A phenylalanine ends the chain of the target, a bacterial single-stranded DNA-binding protein, placing an aromatic ring at the tip of an acidic tail. The binder is a nanobody, modelled against this tail and a nearby group of strands. Structures and binding effects here all come from computation rather than measurement, and may be mistaken.

Target sequence: MNALKNHVQLIGNLGQDPEIKQLESGKTLAKFSLATTESYKNKKGEYVNDTQWHSIIAWDNLAQIAEKYLHKGKQVALVGKLNHRQYEDKEGIKRYVTEIVASDLMMLGKREPATEDELPF

Starting nanobody: QLQLVESGGGLVQAGGSMRLSCAASGSISNSAMGWHRQAPGKQRELVAAILLDIAMYDDSVKGRFTISRDNTKNTVYLQMNSLKVEDTAVYYCARRRIGYIYYYYWGQGTQVTVSS

Predicted complex (target, then binder):
Amino acid sequence: MNALKNHVQLIGNLGQDPEIKQLESGKTLAKFSLATTESYKNKKGEYVNDTQWHSIIAWDNLAQIAEKYLHKGKQVALVGKLNHRQYEDKEGIKRYVTEIVASDLMMLGKREPATEDELPF
Amino acid sequence: QLQLVESGGGLVQAGGSMRLSCAASGSISNSAMGWHRQAPGKQRELVAAILLDIAMYDDSVKGRFTISRDNTKNTVYLQMNSLKVEDTAVYYCARRRIGYIYYYYWGQGTQVTVSS
Repeated sequence: MNALKNHVQLIGNLGQDPEIKQLESGKTLAKFSLATTESYKNKKGEYVNDTQWHSIIAWDNLAQIAEKYLHKGKQVALVGKLNHRQYEDKEGIKRYVTEIVASDLMMLGKREPATEDELPF
Repeated sequence: QLQLVESGGGLVQAGGSMRLSCAASGSISNSAMGWHRQAPGKQRELVAAILLDIAMYDDSVKGRFTISRDNTKNTVYLQMNSLKVEDTAVYYCARRRIGYIYYYYWGQGTQVTVSS
């Protein structure tokens, strides 16, 4: 029941390799975009694609998994929550962004060969 | 500390079915969970994984095995149908460990033996 207050589930593909930042606090941050695409028929009977881009934030060990195993084009399923925030750009203009803070993800498709005892999914 | 306890293994004839259970000591509702197996003399391999209601399977078990979860019981299941002798292995439940250098919590395993 509490999971329904702010809950996002997506299946999609990365638009680019994750951007990784190491903060002075020792926390690791990963940012990446995730594309979700739906196909539908328009009034002319033609198939069209509707692609939505989602800004994904991952912290700490999930960020490290993103750094090690995720790359442009990789398909993932993820769960997280919406985070709406605002900031002023350097011109003093308020900007509004919506990010999804991932709480977990699962890589889909063919697995990368394991090089250690860990077998990522 | 999260604990994972597998159960449901045993001896079964080829072509038979078996259901494994993995009980977790804490909530699994938003966690990726997996089943791995290790046959004698082989490396541990991923069998199936689940996040929410989305499942993925190794090609060797697609169409025969089904992973599922019951969040109210903090339990993950592996339904194994049309079992083959090559499915003989110790089956391990896994949950991704978020926080440190270890990526998974592992159970102790449950033996599955498929006889011809």

Numbering runs sequentially along each chain, not by an antibody scheme. Each step makes substitutions in the parent, the best nanobody so far, and is compared with it.

Step 1 makes I54S and M56W in CDR2. Ile54 rests on target Ile11, Ala77 and Met106, and Met56 on target Met106, Leu108 and Arg111. The predicted loss is large, with no reliable pose. Serine may give up hydrophobic contact, or tryptophan may crowd the patch.

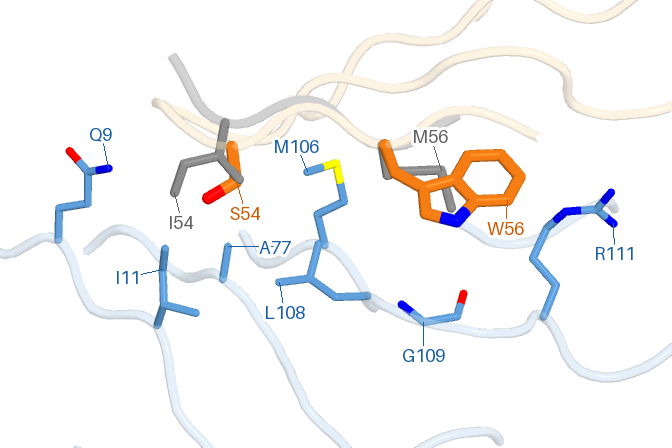
I54S and M56W on the parent's pose near target Ile11 and Met106, with old side chains gray, new ones orange and target residues blue. These views use one predicted model apiece and draw its polar contacts as dashes; a bond that most other predictions lack is treated as absent in the text.

Step 2 combines A32M, G34I and M56W. Ala32 hydrogen-bonds through its backbone to target Asp104 and touches the terminal Phe121, which binder Gly34 grazes. A predicted loss follows, and the placement is uncertain. All three add bulk, so crowding is plausible.

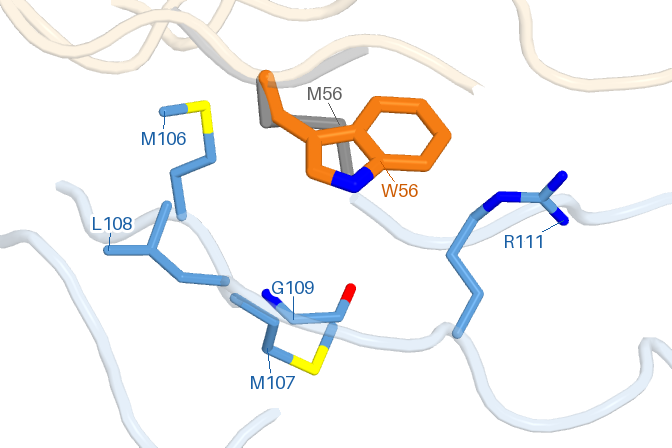
M56W on the parent's pose, beside target Met106, Leu108 and Arg111.

Step 3 tries A49M, M56L and Y104L. Ala49 meets target Phe121, while Tyr104 lies along target Leu119, Pro120 and Phe121 and hydrogen-bonds to the Leu119 backbone. The result is a large predicted loss, without a dependable pose. Leucine lacks tyrosine's ring and hydroxyl, which may loosen the hold on the tail.

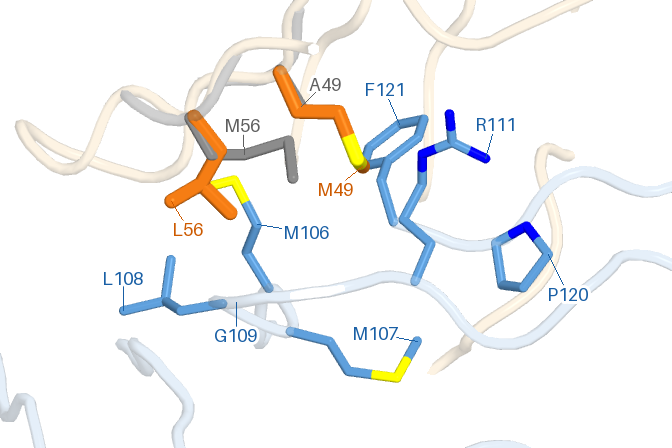
M56L and A49M on the parent's pose, with target Met106 and Phe121.

Step 4 puts N30S and A32D in CDR1. Asn30 brushes target His7, Val79 and Asp104, and Ala32 adjoins target Asp104 and Phe121. The pair brings a large predicted loss. No firm pose emerges, though the new aspartate could repel target Asp104.

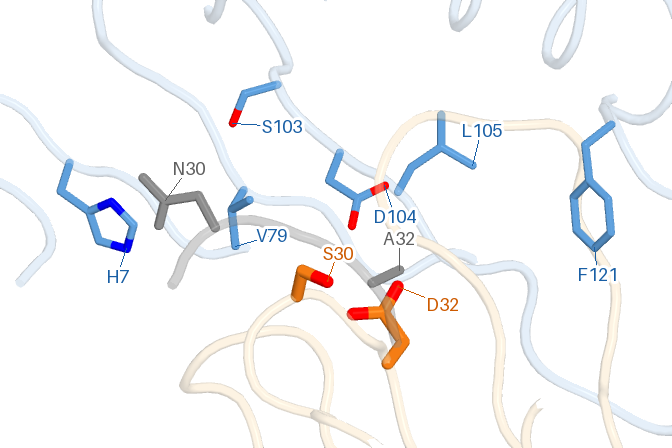
A32D and N30S near target His7, Asp104 and Phe121.

Step 5 makes G99Y and I101V in CDR3. The Gly99 backbone hydrogen-bonds to target Asn61, which binder Ile101 only skims. The predicted loss is large and the geometry unresolved. Perhaps the loop needs glycine's backbone freedom.

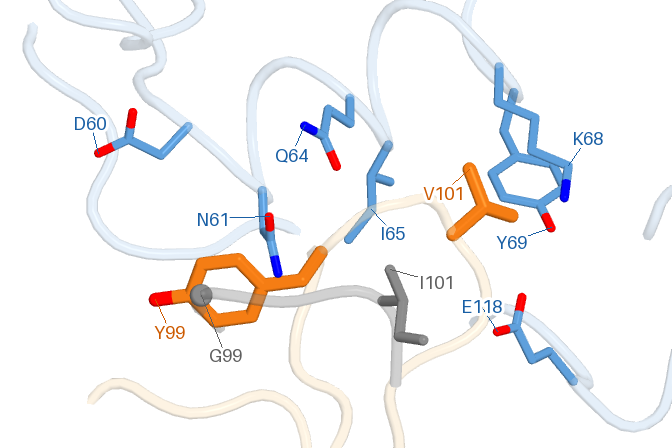
G99Y and I101V on the parent's pose, near target Asn61 and Ile65.

Step 6 joins S31Y, G99A and Y103D. Ser31 lightly touches target Asp104, Gly99 bonds to target Asn61, and Tyr103 has no lasting contact. This gives a predicted loss and no trustworthy pose. Even alanine may strain the loop, but its effect is not isolated.

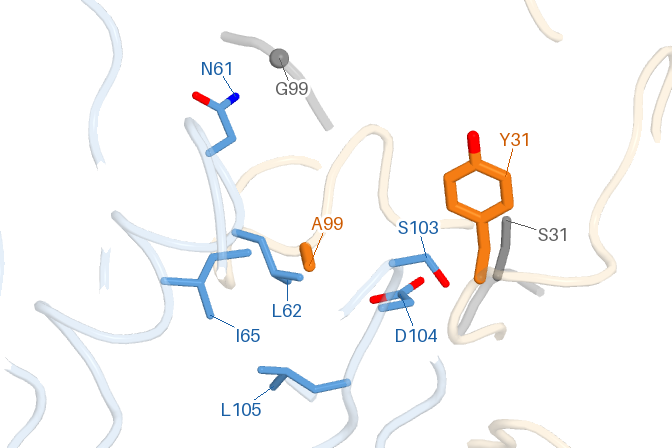
G99A and S31Y on the parent's pose, near target Asn61 and Asp104.

Step 7 introduces N30Q, L51I and G99Q. Asn30 is peripheral and Gly99 bonds to target Asn61, while Leu51 nestles among target Ala77, Leu78, Asp104, Leu105 and Met106. A large loss is predicted, with placement unclear. Isoleucine branches nearer the backbone and may fit these strands poorly, and the glycine is again missing.

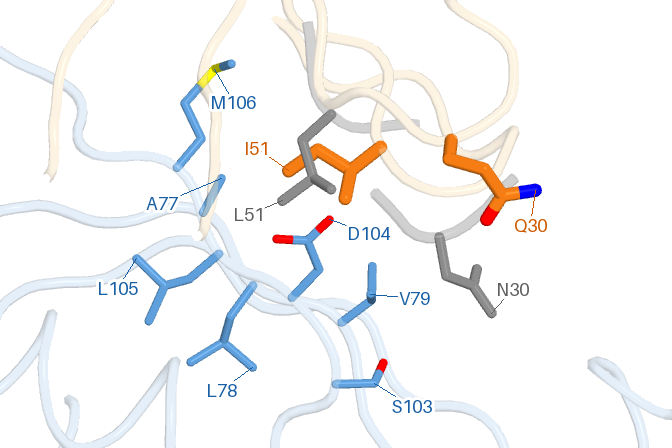
L51I and N30Q beside target Leu78, Val79 and Met106.

Step 8 makes R96M, Y100N and Y104Q. Arg96 forms a salt bridge with target Asp104 and hydrogen-bonds to the target backbone at Leu105 and Phe121. The Tyr100 backbone bonds to target Asn61, and Tyr104 lines the tail. The predicted loss is large, leaving no credible pose. Methionine cannot replace arginine's charge and hydrogen bonds, a likely contributor.

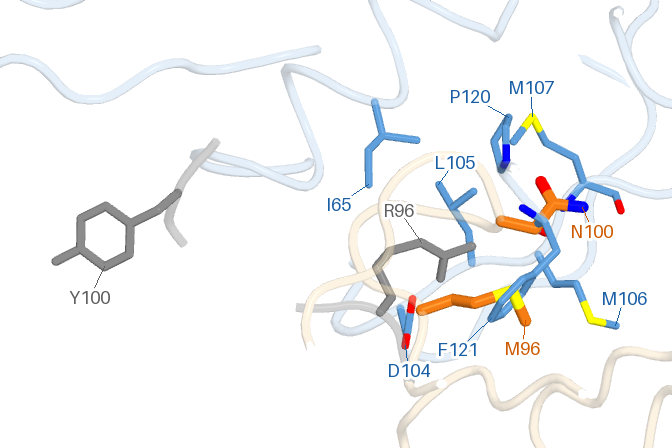
R96M and Y100N on the parent's pose, with target Asp104, Leu105 and Phe121.

Step 9 pairs I54L with Y102G. Ile54 sits on target Ile11, Ala77 and Met106, and Tyr102 grazes target Glu118. A predicted gain makes this the new parent. Leu54 contacts target Ile11, Met106 and Leu108, and Gly102 brushes target Asn61. Binder Gly99 and Tyr100 lose their bonds to that asparagine, and Arg96 stops packing against target Phe121. Leucine may suit the hydrophobic patch, or glycine may relax the loop, but the contacts do not clearly explain the gain.

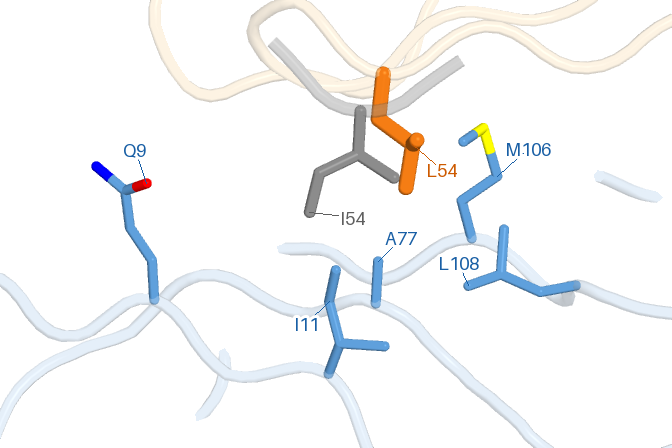
I54L among target Ile11, Ala77, Met106 and Leu108.

Step 10 tries A94Q, R97I and G99L. In this parent Ala94 touches target Phe121, the Arg97 backbone bonds to target Asn61, and Gly99 skims target Asp60 and Asn61. The outcome is a large predicted loss, with no settled pose. Glutamine may be too large and polar beside the ring, or the loop may be distorted.

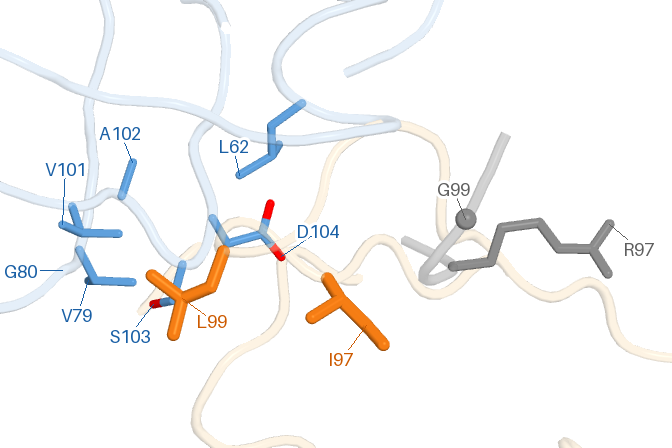
G99L and R97I on the parent's pose, near target Leu62 and Asp104.

Step 11 combines R96Y, G99N and Y103H. Arg96 holds its salt bridge and backbone bonds and leans on target Asn61, Leu62 and Ile65; the other two make little or no contact. A large predicted loss results. The pose is uncertain, but losing the charge opposite target Asp104 is a plausible cause.

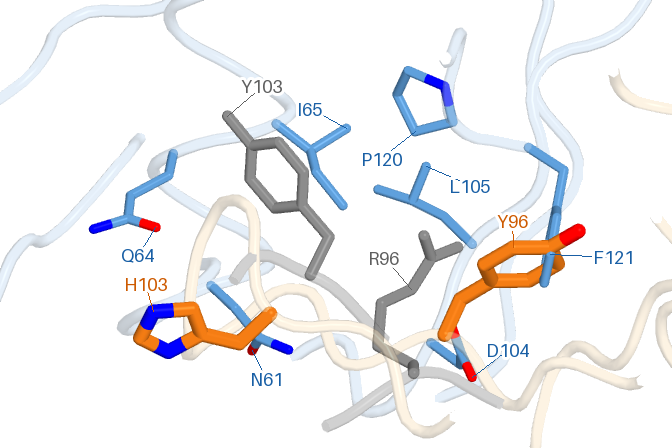
R96Y and Y103H on the parent's pose, with target Asn61, Asp104 and Phe121.

Step 12 makes L52E, D53G and I101P. Leu52 lies on target Gln9 and Val79, while Asp53 and Ile101 have no steady partner. The predicted gain is large, and all three are carried forward. Glu52 keeps the contact with target Val79 and hydrogen-bonds to target His7 and Gln9, Gly53 grazes that glutamine, and Pro101 rests against target Leu62 and Pro120. Elsewhere, Met56 reaches target Met107, Arg96 regains its packing with target Phe121, and Gly99 bonds again to target Asn61, though Leu51 leaves target Leu105. Glutamate probably suits this polar edge, and proline may brace the loop between helix and tail, but the credit cannot be divided.

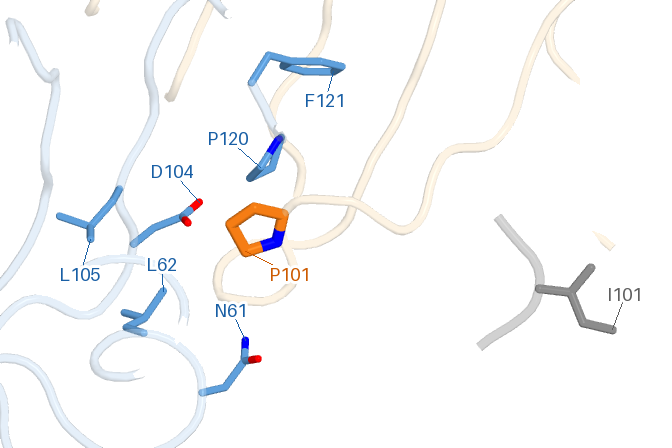
I101P near target Leu62 and Pro120, with the old binder laid onto the new pose.

Step 13 introduces G34M, A49V and M56L. Gly34 skims target Phe121, Ala49 touches target Met106 and Phe121, and Met56 now spans target Gln75 to Ala77 and Met106 to Leu108. The variant takes a large predicted loss and has no reliable placement. Added bulk may squeeze the ring, and leucine may lack methionine's reach.

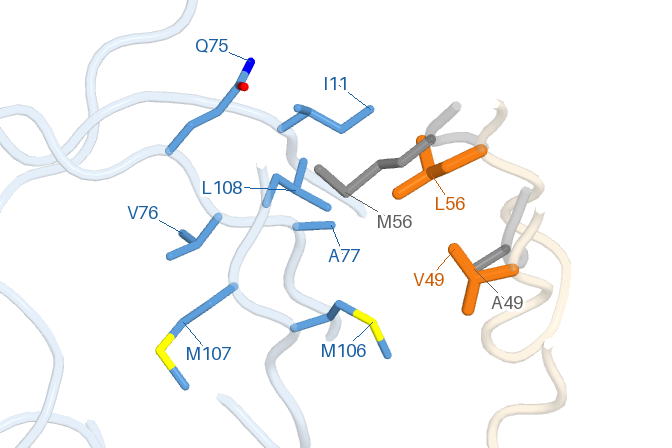
M56L and A49V beside target Gln75, Ala77, Met106 and Leu108.

Step 14 pairs M33I with A49M. Met33 grazes target Phe121, and Ala49 sits against that ring and target Met106. The predicted loss is large, and the pose shifts. Ile33 has no steady contact, and Met49 keeps only target Met106. Binder Leu46 and Ala94 lose their packing with target Phe121, and Arg96 loses its backbone bond there. New polar links from binder Arg96 and Tyr104 to target Glu112 do not compensate. Methionine probably fills space the ring needs.

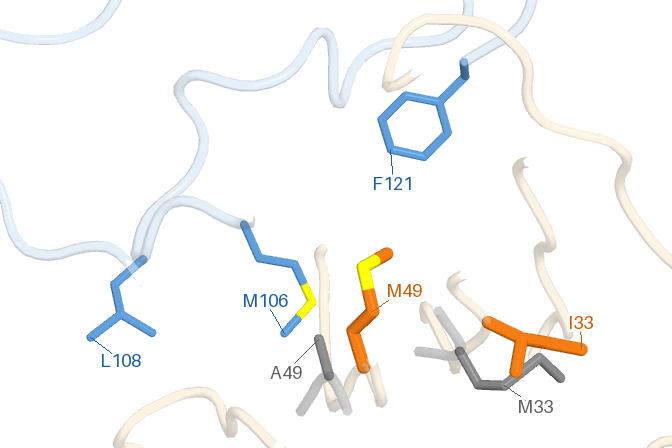
A49M and M33I with target Met106, Leu108 and Phe121.

Step 15 makes L51I and R96S. Leu51 contacts target Leu78, Val79, Asp104 and Met106, while Arg96 links target Asp104, Leu105 and Phe121. A large loss is predicted, without a convincing pose. Serine is likely too short for those links, and isoleucine's shape may add to the cost.

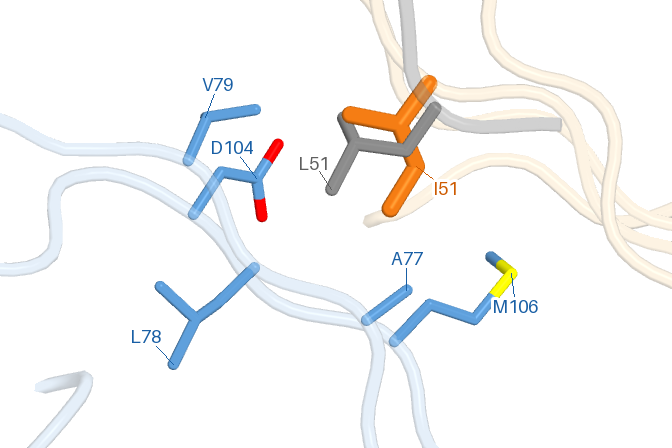
L51I among target Leu78, Val79, Asp104 and Met106.

Step 16 tries L51R and M56I, replacing two residues that lie on the target's strands around Met106. The predicted loss is large and the arrangement indeterminate. Arginine may bury a charge on a mostly hydrophobic surface, and isoleucine may cover less of it than methionine.

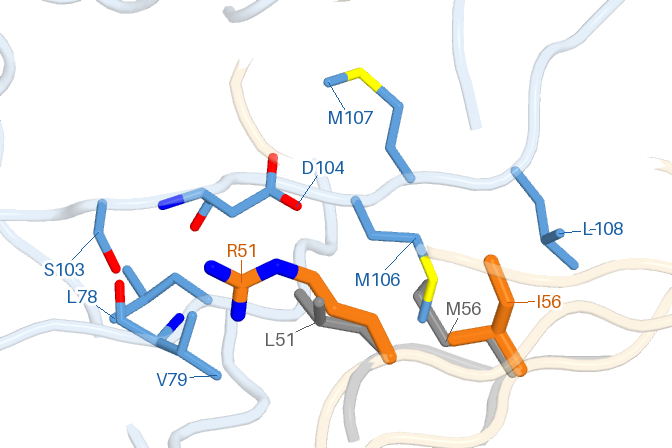
M56I and L51R on the parent's pose, near target Val79, Asp104 and Met106.

Step 17 makes R96Y and R97Y. Arg96 pairs with target Asp104, which binder Arg97 only brushes. This yields a large predicted loss and no firm pose. Removing two positive charges probably weakens the modelled attraction to this acidic region.

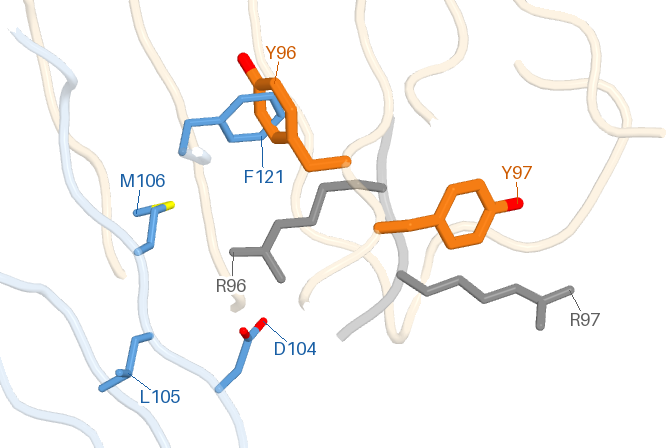
R96Y and R97Y on the parent's pose, beside target Asp104 and Phe121.

Step 18 combines E52N, L54I and Y100E. Glu52 bonds to target His7 and Gln9, Leu54 now rests on target Gln9, Ile11 and Ala77, and Tyr100 skims target Asn61 and Asp104. A large predicted loss follows, with placement in doubt. Asparagine may fall short of glutamate's partners, isoleucine may pack less well, or Glu100 may repel target Asp104.

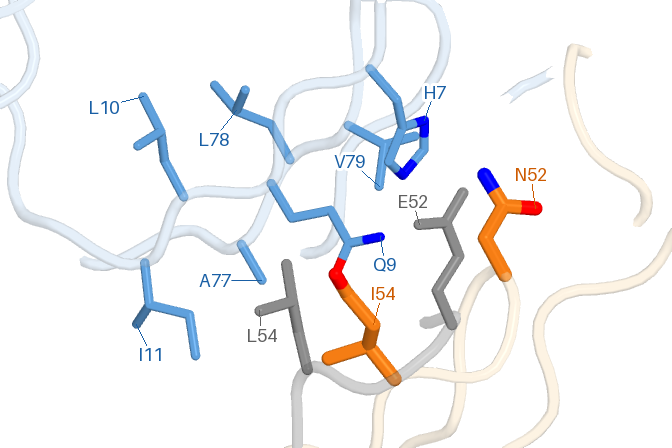
L54I and E52N near target His7, Gln9 and Ile11.

Step 19 introduces E52N, A55V and G102N. Glu52 holds the same bonds, Ala55 grazes target Ile11, and Gly102 brushes target Glu118 and Pro120. Here too the predicted loss is large, with no dependable pose. Sharing E52N with the previous step suggests that glutamate's length or charge matters, though neither step isolates it.

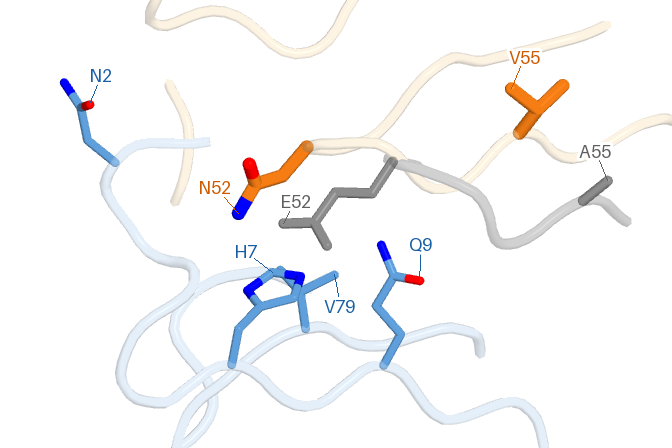
E52N and A55V with target His7, Gln9 and Val79.

The best design is the one from step 12, carrying L52E, D53G, I54L, I101P and Y102G. It shows a large predicted gain over the start, with moderate confidence in the modelled interface.

Final nanobody: QLQLVESGGGLVQAGGSMRLSCAASGSISNSAMGWHRQAPGKQRELVAAILEGLAMYDDSVKGRFTISRDNTKNTVYLQMNSLKVEDTAVYYCARRRIGYPGYYYWGQGTQVTVSS

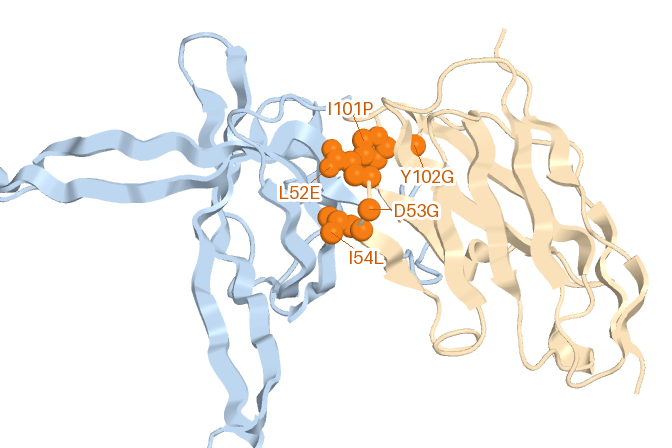
The whole final complex, with the target pale blue, the binder pale orange and side chains that differ from the start as orange spheres.

The predictions favor a binder that cradles target Phe121 while covering the neighboring strands. Binder His36, Leu46, Ala49, Ala94 and Tyr104 surround that residue, with the small alanines apparently leaving room for its ring. Binder Arg96 supplies a long, positive side chain that ties target Asp104 to the target backbone at Leu105 and Phe121.

On the strands, the favored binder residues are hydrophobic Leu51, Leu54 and Met56, with Glu52 reaching the polar target His7 and Gln9. In CDR3, the favored design keeps Gly99 for backbone bonds to target Asn61 and Asp104, and sets Pro101 against target Leu62 and Pro120.

The predictions disfavor added bulk around the terminal ring, replacing binder Arg96, Leu51 or Met56, shortening Glu52, and giving Gly99 a side chain. Every step changes several residues together, so each single-position preference remains an inference.